The surface covered by the binder was a patch of short helices and loops on an ankyrin repeat domain-containing protein from Legionellales. Isoleucine and leucine side chains lined the helices, while the loops mixed polar residues with aromatic rings. The binder was a helical minibinder of 78 residues.

Target sequence: MTLFPKAQRLEILLGQNFSSKTIFHAIAKYPENINNILSLLPEEHWLESFSTQDDAGNTVFHYAAQYPDSFGRILALLSNEQCLEMLKITNNSSSSVLSRVTDDDKNIEMISKRLPLFKIPPKASDRPPLQ

Starting binder: SKEEKIEKKIEALEEILEIIGFDPDDEDLYDILEDNARKIVDKQFPDLSDKKRKKIGKKIIKRLKKRMKKKKKKKKKQ

Predicted starting complex, target first:
């Protein structure tokens, strides 16, 4: 394992399949796996992994929004500015991560406490122009 | 030496999944991993036929499943 195992690990962990999914898109429902994968991934790659969009435009956060433990664990690892950026990413249906999270009262409370300057309630029309 | 590179990638993937502790019963995970392994094999061996590269990717996933099953059995050894 002393030969370039980290480069091979990164290729596997960051690689997208034919639906543009990474391992992170599949494991949002498993909070333990998220922590274990992140322990193998240098911090400089975390934001890239969390912002990767699959063919539907979803990030790991879009899937994790219905799993408060996974969602909370990922947010705890990001700066407030990074969290704001991730919450604003929209999928191909113009649904932001924030709009999916704010349908769950526990996630709303967590975001409000973590990001006190970010008091924007969910908006049905909060989507960027498609270009 | 290309076959040696394949074996080293299999060993690296097996070790990563061992450390991560992926659920051996999650077939959606293996589908994602098989596609990822195939893309890695395609980059490493452009001179091989599509059929051979697909076979290598399936071999990688088959070994991963075998490893995860072996670890699950060791946990039940008690």
């Amino acid at each position: 394992m002393t030969l370039f195992p980290k480069a091979q690990r990164l290729e596997i962990l960051l690689g997208q399949n034919f639906s543009s999914k990474t391992i992170f898109h599949a494991i949002a429902k498993y909070p333990e796996n998220i922590n274990n994968i992140l322990s193998l991934l240098p911090e400089e790659h975390w934001l890239e992994s969390f912002s990767t969009q699959d063919d539907a435009g979803n990030t790991v956060f879009h899937y994790a929004a219905q799993y408060p433990d996974s969602f909370g664990r990922i947010l705890a690892l990001l700066s407030n500015e990074q969290c704001l950026e991730m919450l604003k990413i929209t999928n191909n249906s113009s649904s932001s991560v924030l709009s999916r999270v704010t349908d769950d009262d526990k996630n709303i409370e967590m975001i409000s406490k973590r990001l006190p300057l970010f008091k924007i309630p969910p908006k049905a029309s909060d989507r960027p122009p498609l270009q | 030496s290309k076959e040696e590179k394949i074996e080293k990638k299999i060993e690296a993937l097996e070790e990563i999944l061992e450390i991560i502790g992926f659920d051996p019963d999650d077939e959606d995970l293996y589908d994602i991993l098989e596609d990822n392994a195939r893309k890695i094999v395609d980059k490493q061996f452009p001179d091989l036929s599509d059929k051979k590269r697909k076979k290598i990717g399936k071999k990688i996933i088959k070994r991963l499943k075998k490893r995860m099953k072996k670890k699950k059995k060791k946990k039940k050894k008690q």

All structures and binding effects described here came from computational prediction, and none from laboratory measurement. Each mutant was built on, and compared with, the best design up to that point, called the parent. Residues belong to the binder unless marked as the target's.

At the start, I16 and I20 in the first helix lay against hydrophobic target residues, including I12 and I37. A loop carrying F22 and D26 met target I27 and Y30. The second helix then ran across target I23 and alongside the target loop containing N17 and F18.

Predicted binding after E11K/I20W/I32V was weaker, and the parent was retained. E11 had made no steady contact, but I20 had rested against target N33, N36 and I37, and I32 against target N17, K21, T22 and A26. The mutant could not be placed reliably. Tryptophan may have been too bulky, or valine too short, but the three swaps could not be judged separately.

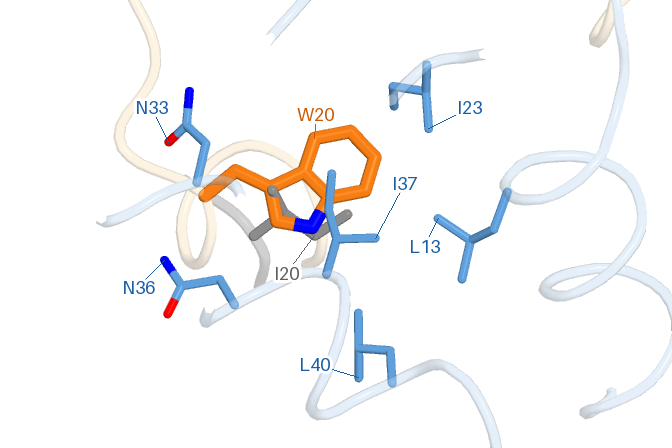
I20W near target I23, N33, N36 and I37, with the old side chain in gray, the new one in orange and target residues in blue. Each close-up shows one of several predicted models, with close polar atoms joined by dashes; some don't hold up in repeat predictions, and the text doesn't count them.

The F22G mutant's computed affinity probably rose above the parent's, and it became the new parent. The loop phenylalanine had leaned on target I27, whereas glycine only grazed target N33. However, the backbones of I20 and G21 gained hydrogen bonds to target N33, and I19 reached target M1. Glycine allows backbone angles that other residues resist, so it may have let the loop settle into better hydrogen-bonding geometry.

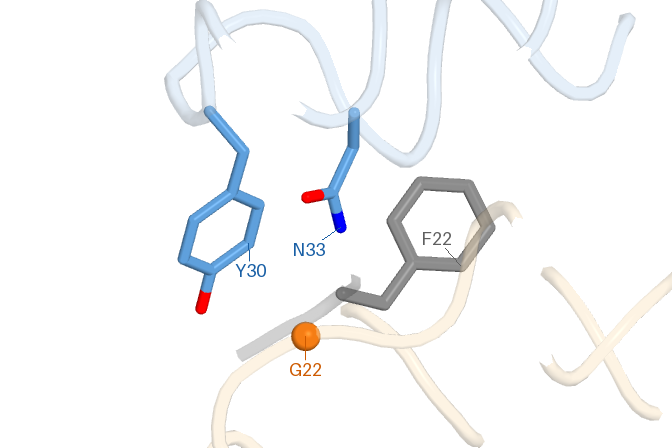
F22G near target Y30 and N33, with the old binder laid onto the new pose.

The K8R mutant brought no predicted gain or loss and was set aside. Neither side chain held a steady contact from this first-helix position, and the swap conserved the positive charge. A few contacts of I19 and N36 disappeared without evident cost.

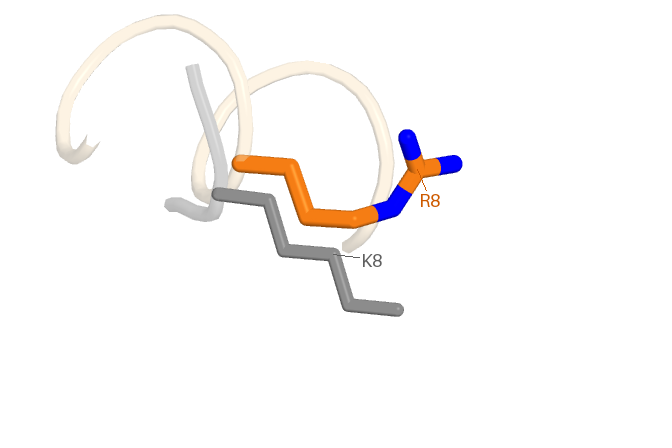
K8R, with no target residue close enough to be drawn.

For L33A, the computed outcome was strongly negative for binding. L33, in the second helix, had pressed against target I23, and with alanine the model found no dependable arrangement of the complex. Trimming leucine to a methyl group probably left a gap in the hydrophobic center of the interface.

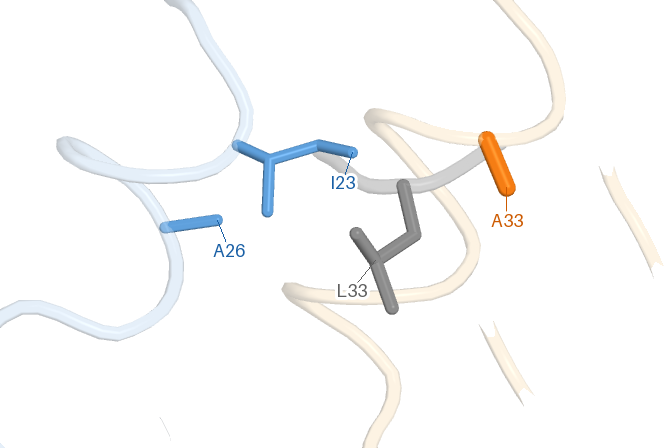
L33A beside target I23 and A26.

In the model, binding after K43R moved neither up nor down, so lysine stayed. Both residues lay against target E11 and formed a salt bridge with it from the second helix. Either long, positive side chain apparently suited this glutamate.

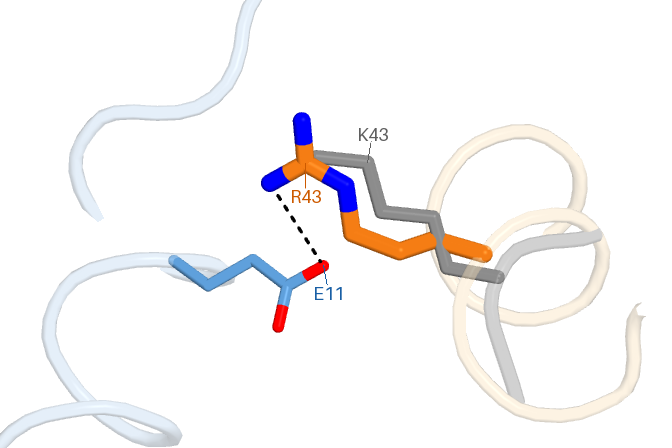
K43R beside target E11.

D26E/R38L/D42R was predicted to reduce affinity sharply. In the loop, D26 had formed a salt bridge with target K29 and a hydrogen bond with target Y30. In the second helix, R38 had rested on target F18, which D42 only brushed. The mutant's placement was uncertain. The longer glutamate might have spoiled the loop's polar contacts, but either helix swap could also have been responsible.

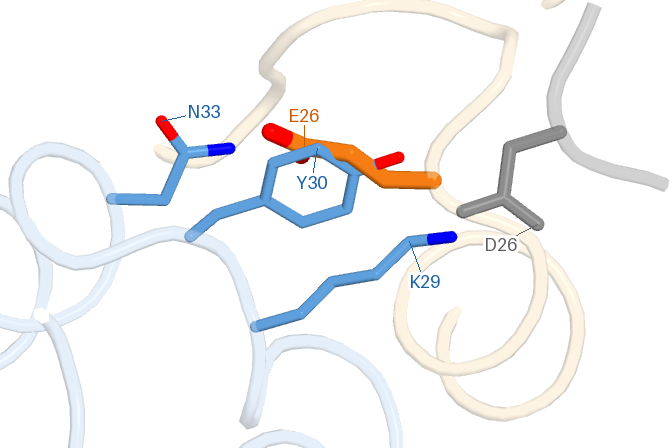
D26E near target K29, Y30 and N33, with the mutant laid onto the earlier design's pose.

Modelled binding after I20Y was much weaker. I20 had fitted against target I23 and I37 while its backbone bonded to target N33, and tyrosine left no trustworthy binding mode. A large, rigid ring with a polar tip was probably a poor match for this aliphatic site.

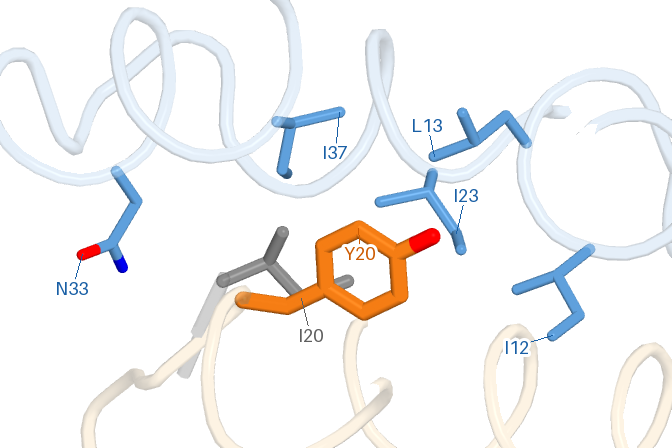
I20Y among target I12, L13, I23, N33 and I37.

The K39D mutant's predicted affinity probably fell far below the parent's. K39, in the second helix, had lain against target F18, and the aspartate mutant could not be positioned with confidence. Lysine's long hydrocarbon stem can cover an aromatic ring. Aspartate lacks that reach and reverses the charge, and either difference may have mattered.

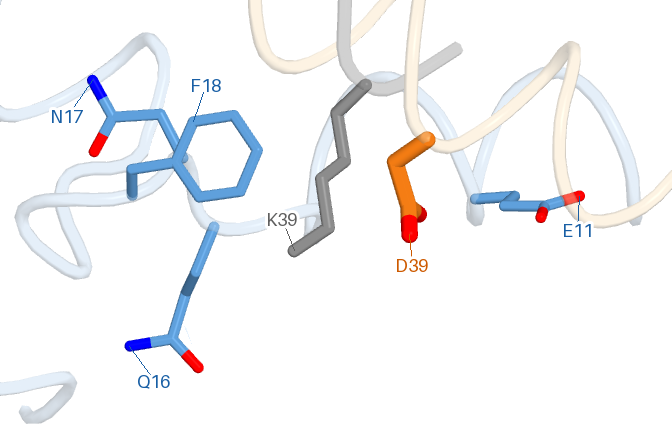
K39D near target E11, Q16, N17 and F18.

The K8R/D31N/Q44L mutant was predicted to bind better and became the parent. Q44 had made no steady contact from the second helix, but L44 reached target F4. R8 skimmed target L3, position 31 still had no steady partner, and I20 gained target I27 while I19 lost several contacts. Leucine against a phenylalanine ring was a plausible source of the gain, especially as K8R alone had been neutral, but Q44L was never tested by itself.

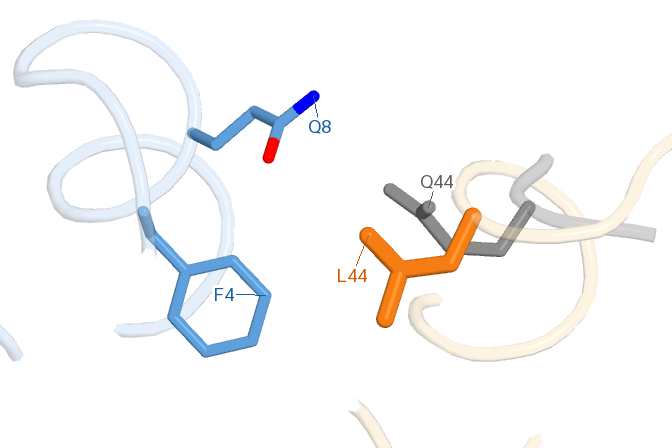
Q44L beside target F4 and Q8.

The computed result of N36L was heavily negative for binding. From the second helix, N36 had hydrogen-bonded to target N17 and the backbone of target K21, while also touching target I23. Leucine gave no reliable complex. It is close to asparagine in size but has no polar side-chain atoms, which suggested that those hydrogen bonds were important.

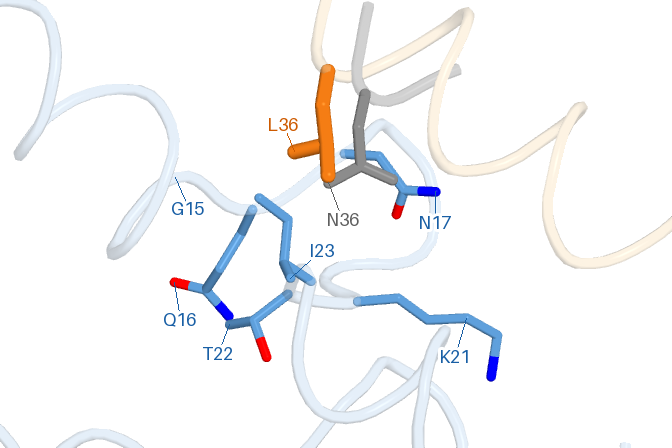
N36L near target G15, Q16, N17, K21, T22 and I23.

According to the model, A12D left binding about where it was, and alanine was kept. A12, in the first helix, had touched target L3 and F4, and aspartate retained only F4. L44 lost target F4, while I40 gained target E11. The charge may have been tolerated because it could remain exposed to water at the interface's edge.

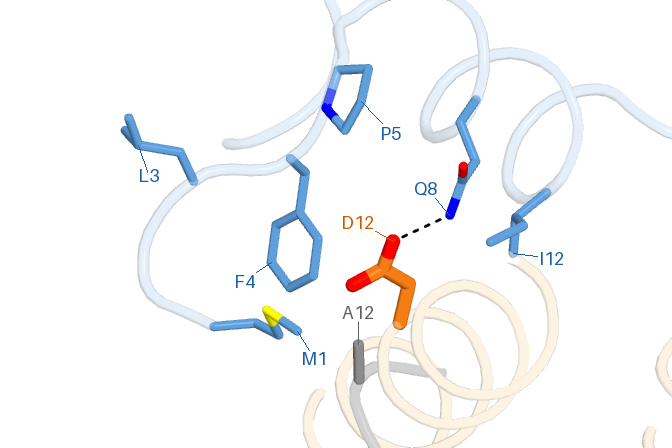
A12D near target L3, F4, P5, Q8 and I12.

K9Y was an affinity-reducing swap in the predicted complex. K9, in the first helix, had made only glancing contact with target L3 and F4, whereas tyrosine lay against target I12. Although I19 regained target L40, I20 lost target I23, L29 lost target Y30, and N36 lost its hydrogen bond to target N17. Accommodating the ring seemed to disturb more useful contacts elsewhere.

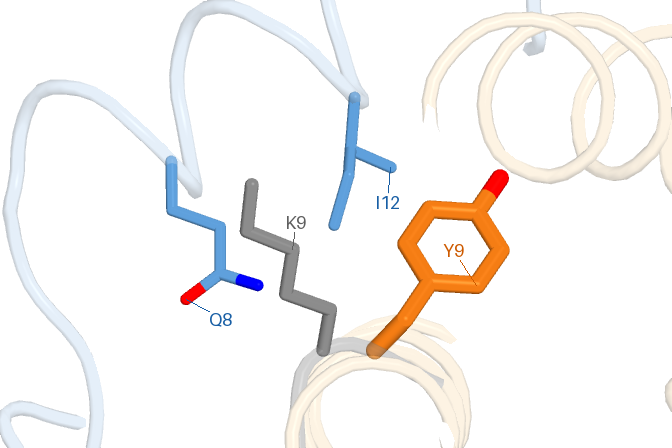
K9Y beside target Q8 and I12, with the old binder laid onto the new pose.

Predicted binding after I20Y, now made on the current parent, was again far weaker. This time the contacts could be read. Tyrosine kept target I23 and I37 and the backbone hydrogen bond to target N33, but exchanged target I27 for target L13. That modest change did not explain so large a loss, though it was consistent with a ring fitting the site poorly.

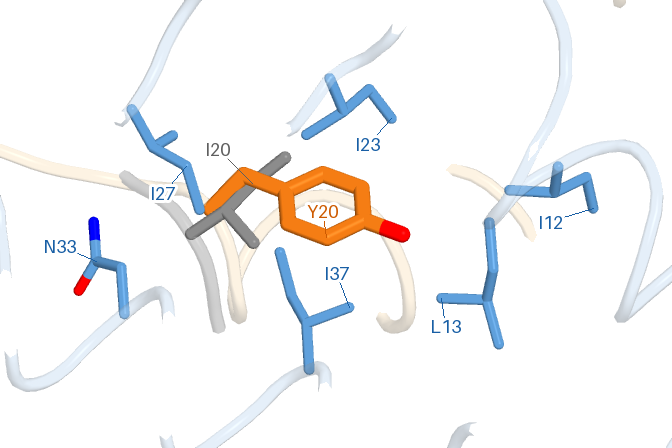
I20Y among target I12, L13, I23, I27, N33 and I37.

The N36Y mutant's modelled affinity probably sank well beneath the parent's. Tyrosine spread over target I12, G15, N17 and I23 and hydrogen-bonded to the backbone of target I12. It gave up asparagine's bonds to target N17 and K21, and D35 lost target F18. Together with N36L, this implied that the site needed a small amide's particular hydrogen bonds, for which neither bulk nor a different bond could compensate.

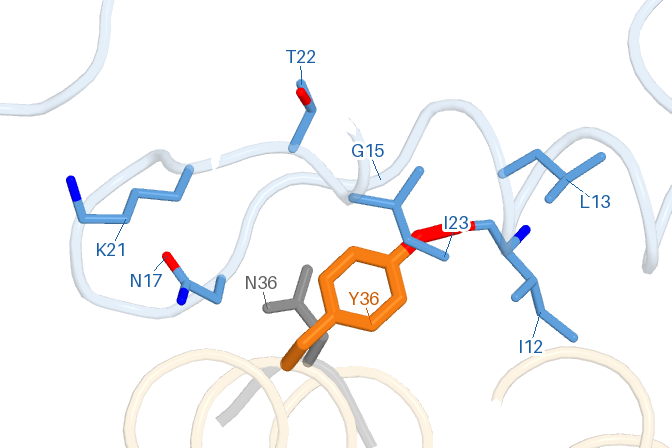
N36Y near target I12, L13, G15, N17, K21, T22 and I23.

The I20L mutant bound better in the prediction and was carried forward. Leucine had the same partners as isoleucine, namely target I23, I27 and I37, plus the backbone hydrogen bond to target N33. The contacts therefore did not account for the gain. Leucine branches farther from the backbone and favors helices more, so it may have filled the same space with less strain, without tyrosine's bulk.

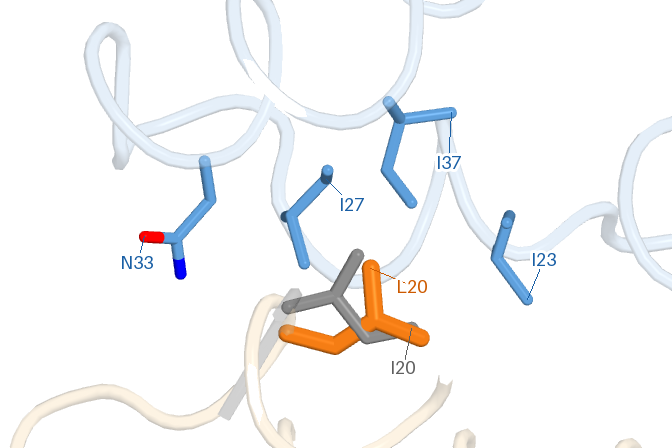
I20L among target I23, I27, N33 and I37.

With K9F, the calculation came out strongly negative for binding. Lysine had by now settled against target F4. Phenylalanine kept that contact and added target I12, but the binder shifted. Despite new contacts at I19 and I32, I16 lost target F4, I19 lost target I37, and G21 lost its backbone bond to target N33. As with tyrosine, a ring reaching target I12 appeared to unsettle distant parts of the interface.

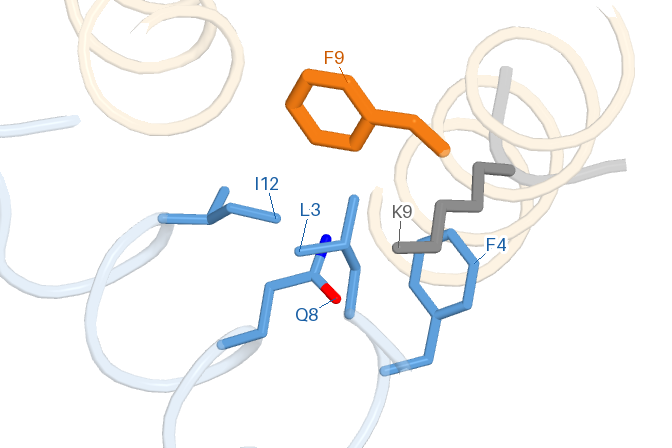
K9F near target L3, F4, Q8 and I12.

Modelled binding after L29H moved steeply downward. L29, early in the second helix, had rested on target A26 and Y30. Histidine kept both, added target I27 and hydrogen-bonded to the backbone of target A26, so lost contacts were not the explanation. Burying a polar ring on this largely nonpolar patch may have cost more than the new bond repaid.

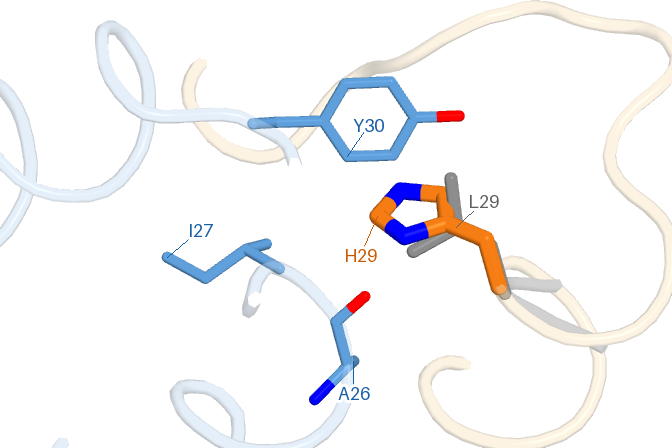
L29H beside target A26, I27 and Y30.

I19G was an affinity-enhancing swap in the computed complex and was adopted. Near the end of the first helix, I19 had pressed against target N36 and I37, while glycine only brushed target N33 and N36. At the other end of the interface, L44 gained target I12. Removing the side chain may have let the binder seat more snugly, although the contacts gave only indirect support for this.

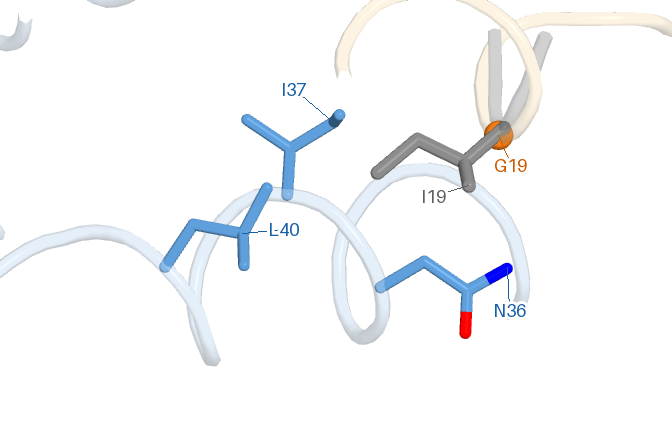
I19G near target N36, I37 and L40.

Binding after G21L/K43R/K69R was predicted to be much weaker, leaving the parent in place. The loop backbone at position 21 still bonded to target N33, R43 added a salt bridge to its contact with target E11, and position 69 in the third helix had no steady contact either way. D35 gained hydrogen bonds to target N17 and F18, but L44 lost target I12. Since K43R had been neutral on an earlier parent, loss of glycine's flexibility was the likeliest cause, though G21L was not isolated.

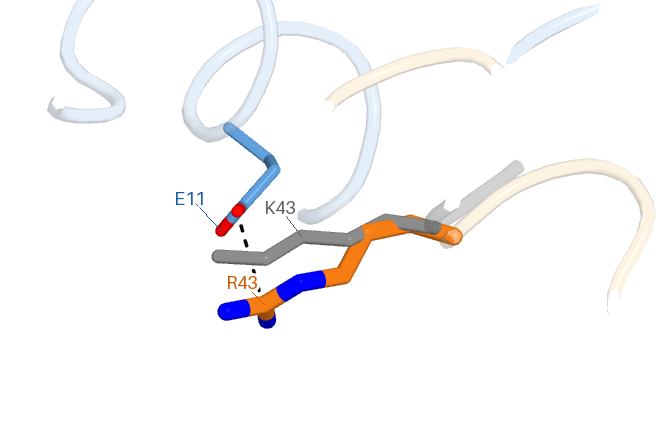
K43R beside target E11 in the G21L/K43R/K69R mutant.

The best design overall was thus K8R/I19G/I20L/F22G/D31N/Q44L. Its interface was modelled with confidence, and its predicted binding was far better than that of the starting binder.

Final binder: SKEEKIERKIEALEEILEGLGGDPDDEDLYNILEDNARKIVDKLFPDLSDKKRKKIGKKIIKRLKKRMKKKKKKKKKQ

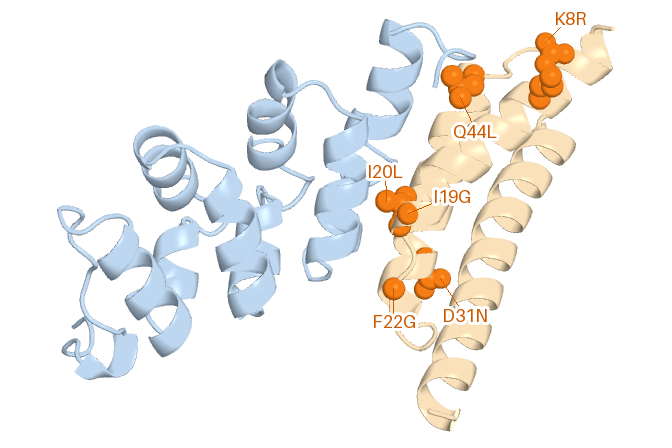
The whole final complex, with the target in pale blue, the binder in pale orange and the side chains that differ from the start as orange spheres.

For this target, the predictions favored aliphatic side chains over two hydrophobic patches. L20, L29, I32 and L33 covered the region around target I23, A26, I27 and I37, with leucine the best residue tried at 20, 29 and 33. L13, I16, I40 and L44 covered target I12, and all but I40 also met target F4, although their individual contributions were not tested.

Around those patches, the predictions favored specific polar contacts and a compact turn. These included asparagine at 36 for target N17 and the K21 backbone, a long lysine at 39 beside target F18, and either lysine or arginine at 43 facing target E11. Aspartate at 26, paired with target K29 and Y30, and glycine at 21 were supported less directly. Glycines at 19 and 22 each improved predicted binding, flanking the backbone bonds to target N33. The swaps to avoid were aromatic rings at 9, 20 and 36, leucine at 36, histidine at 29, alanine at 33 and aspartate at 39. Several of these added contacts yet lowered predicted affinity, so a new contact was best judged by its effect on the whole interface.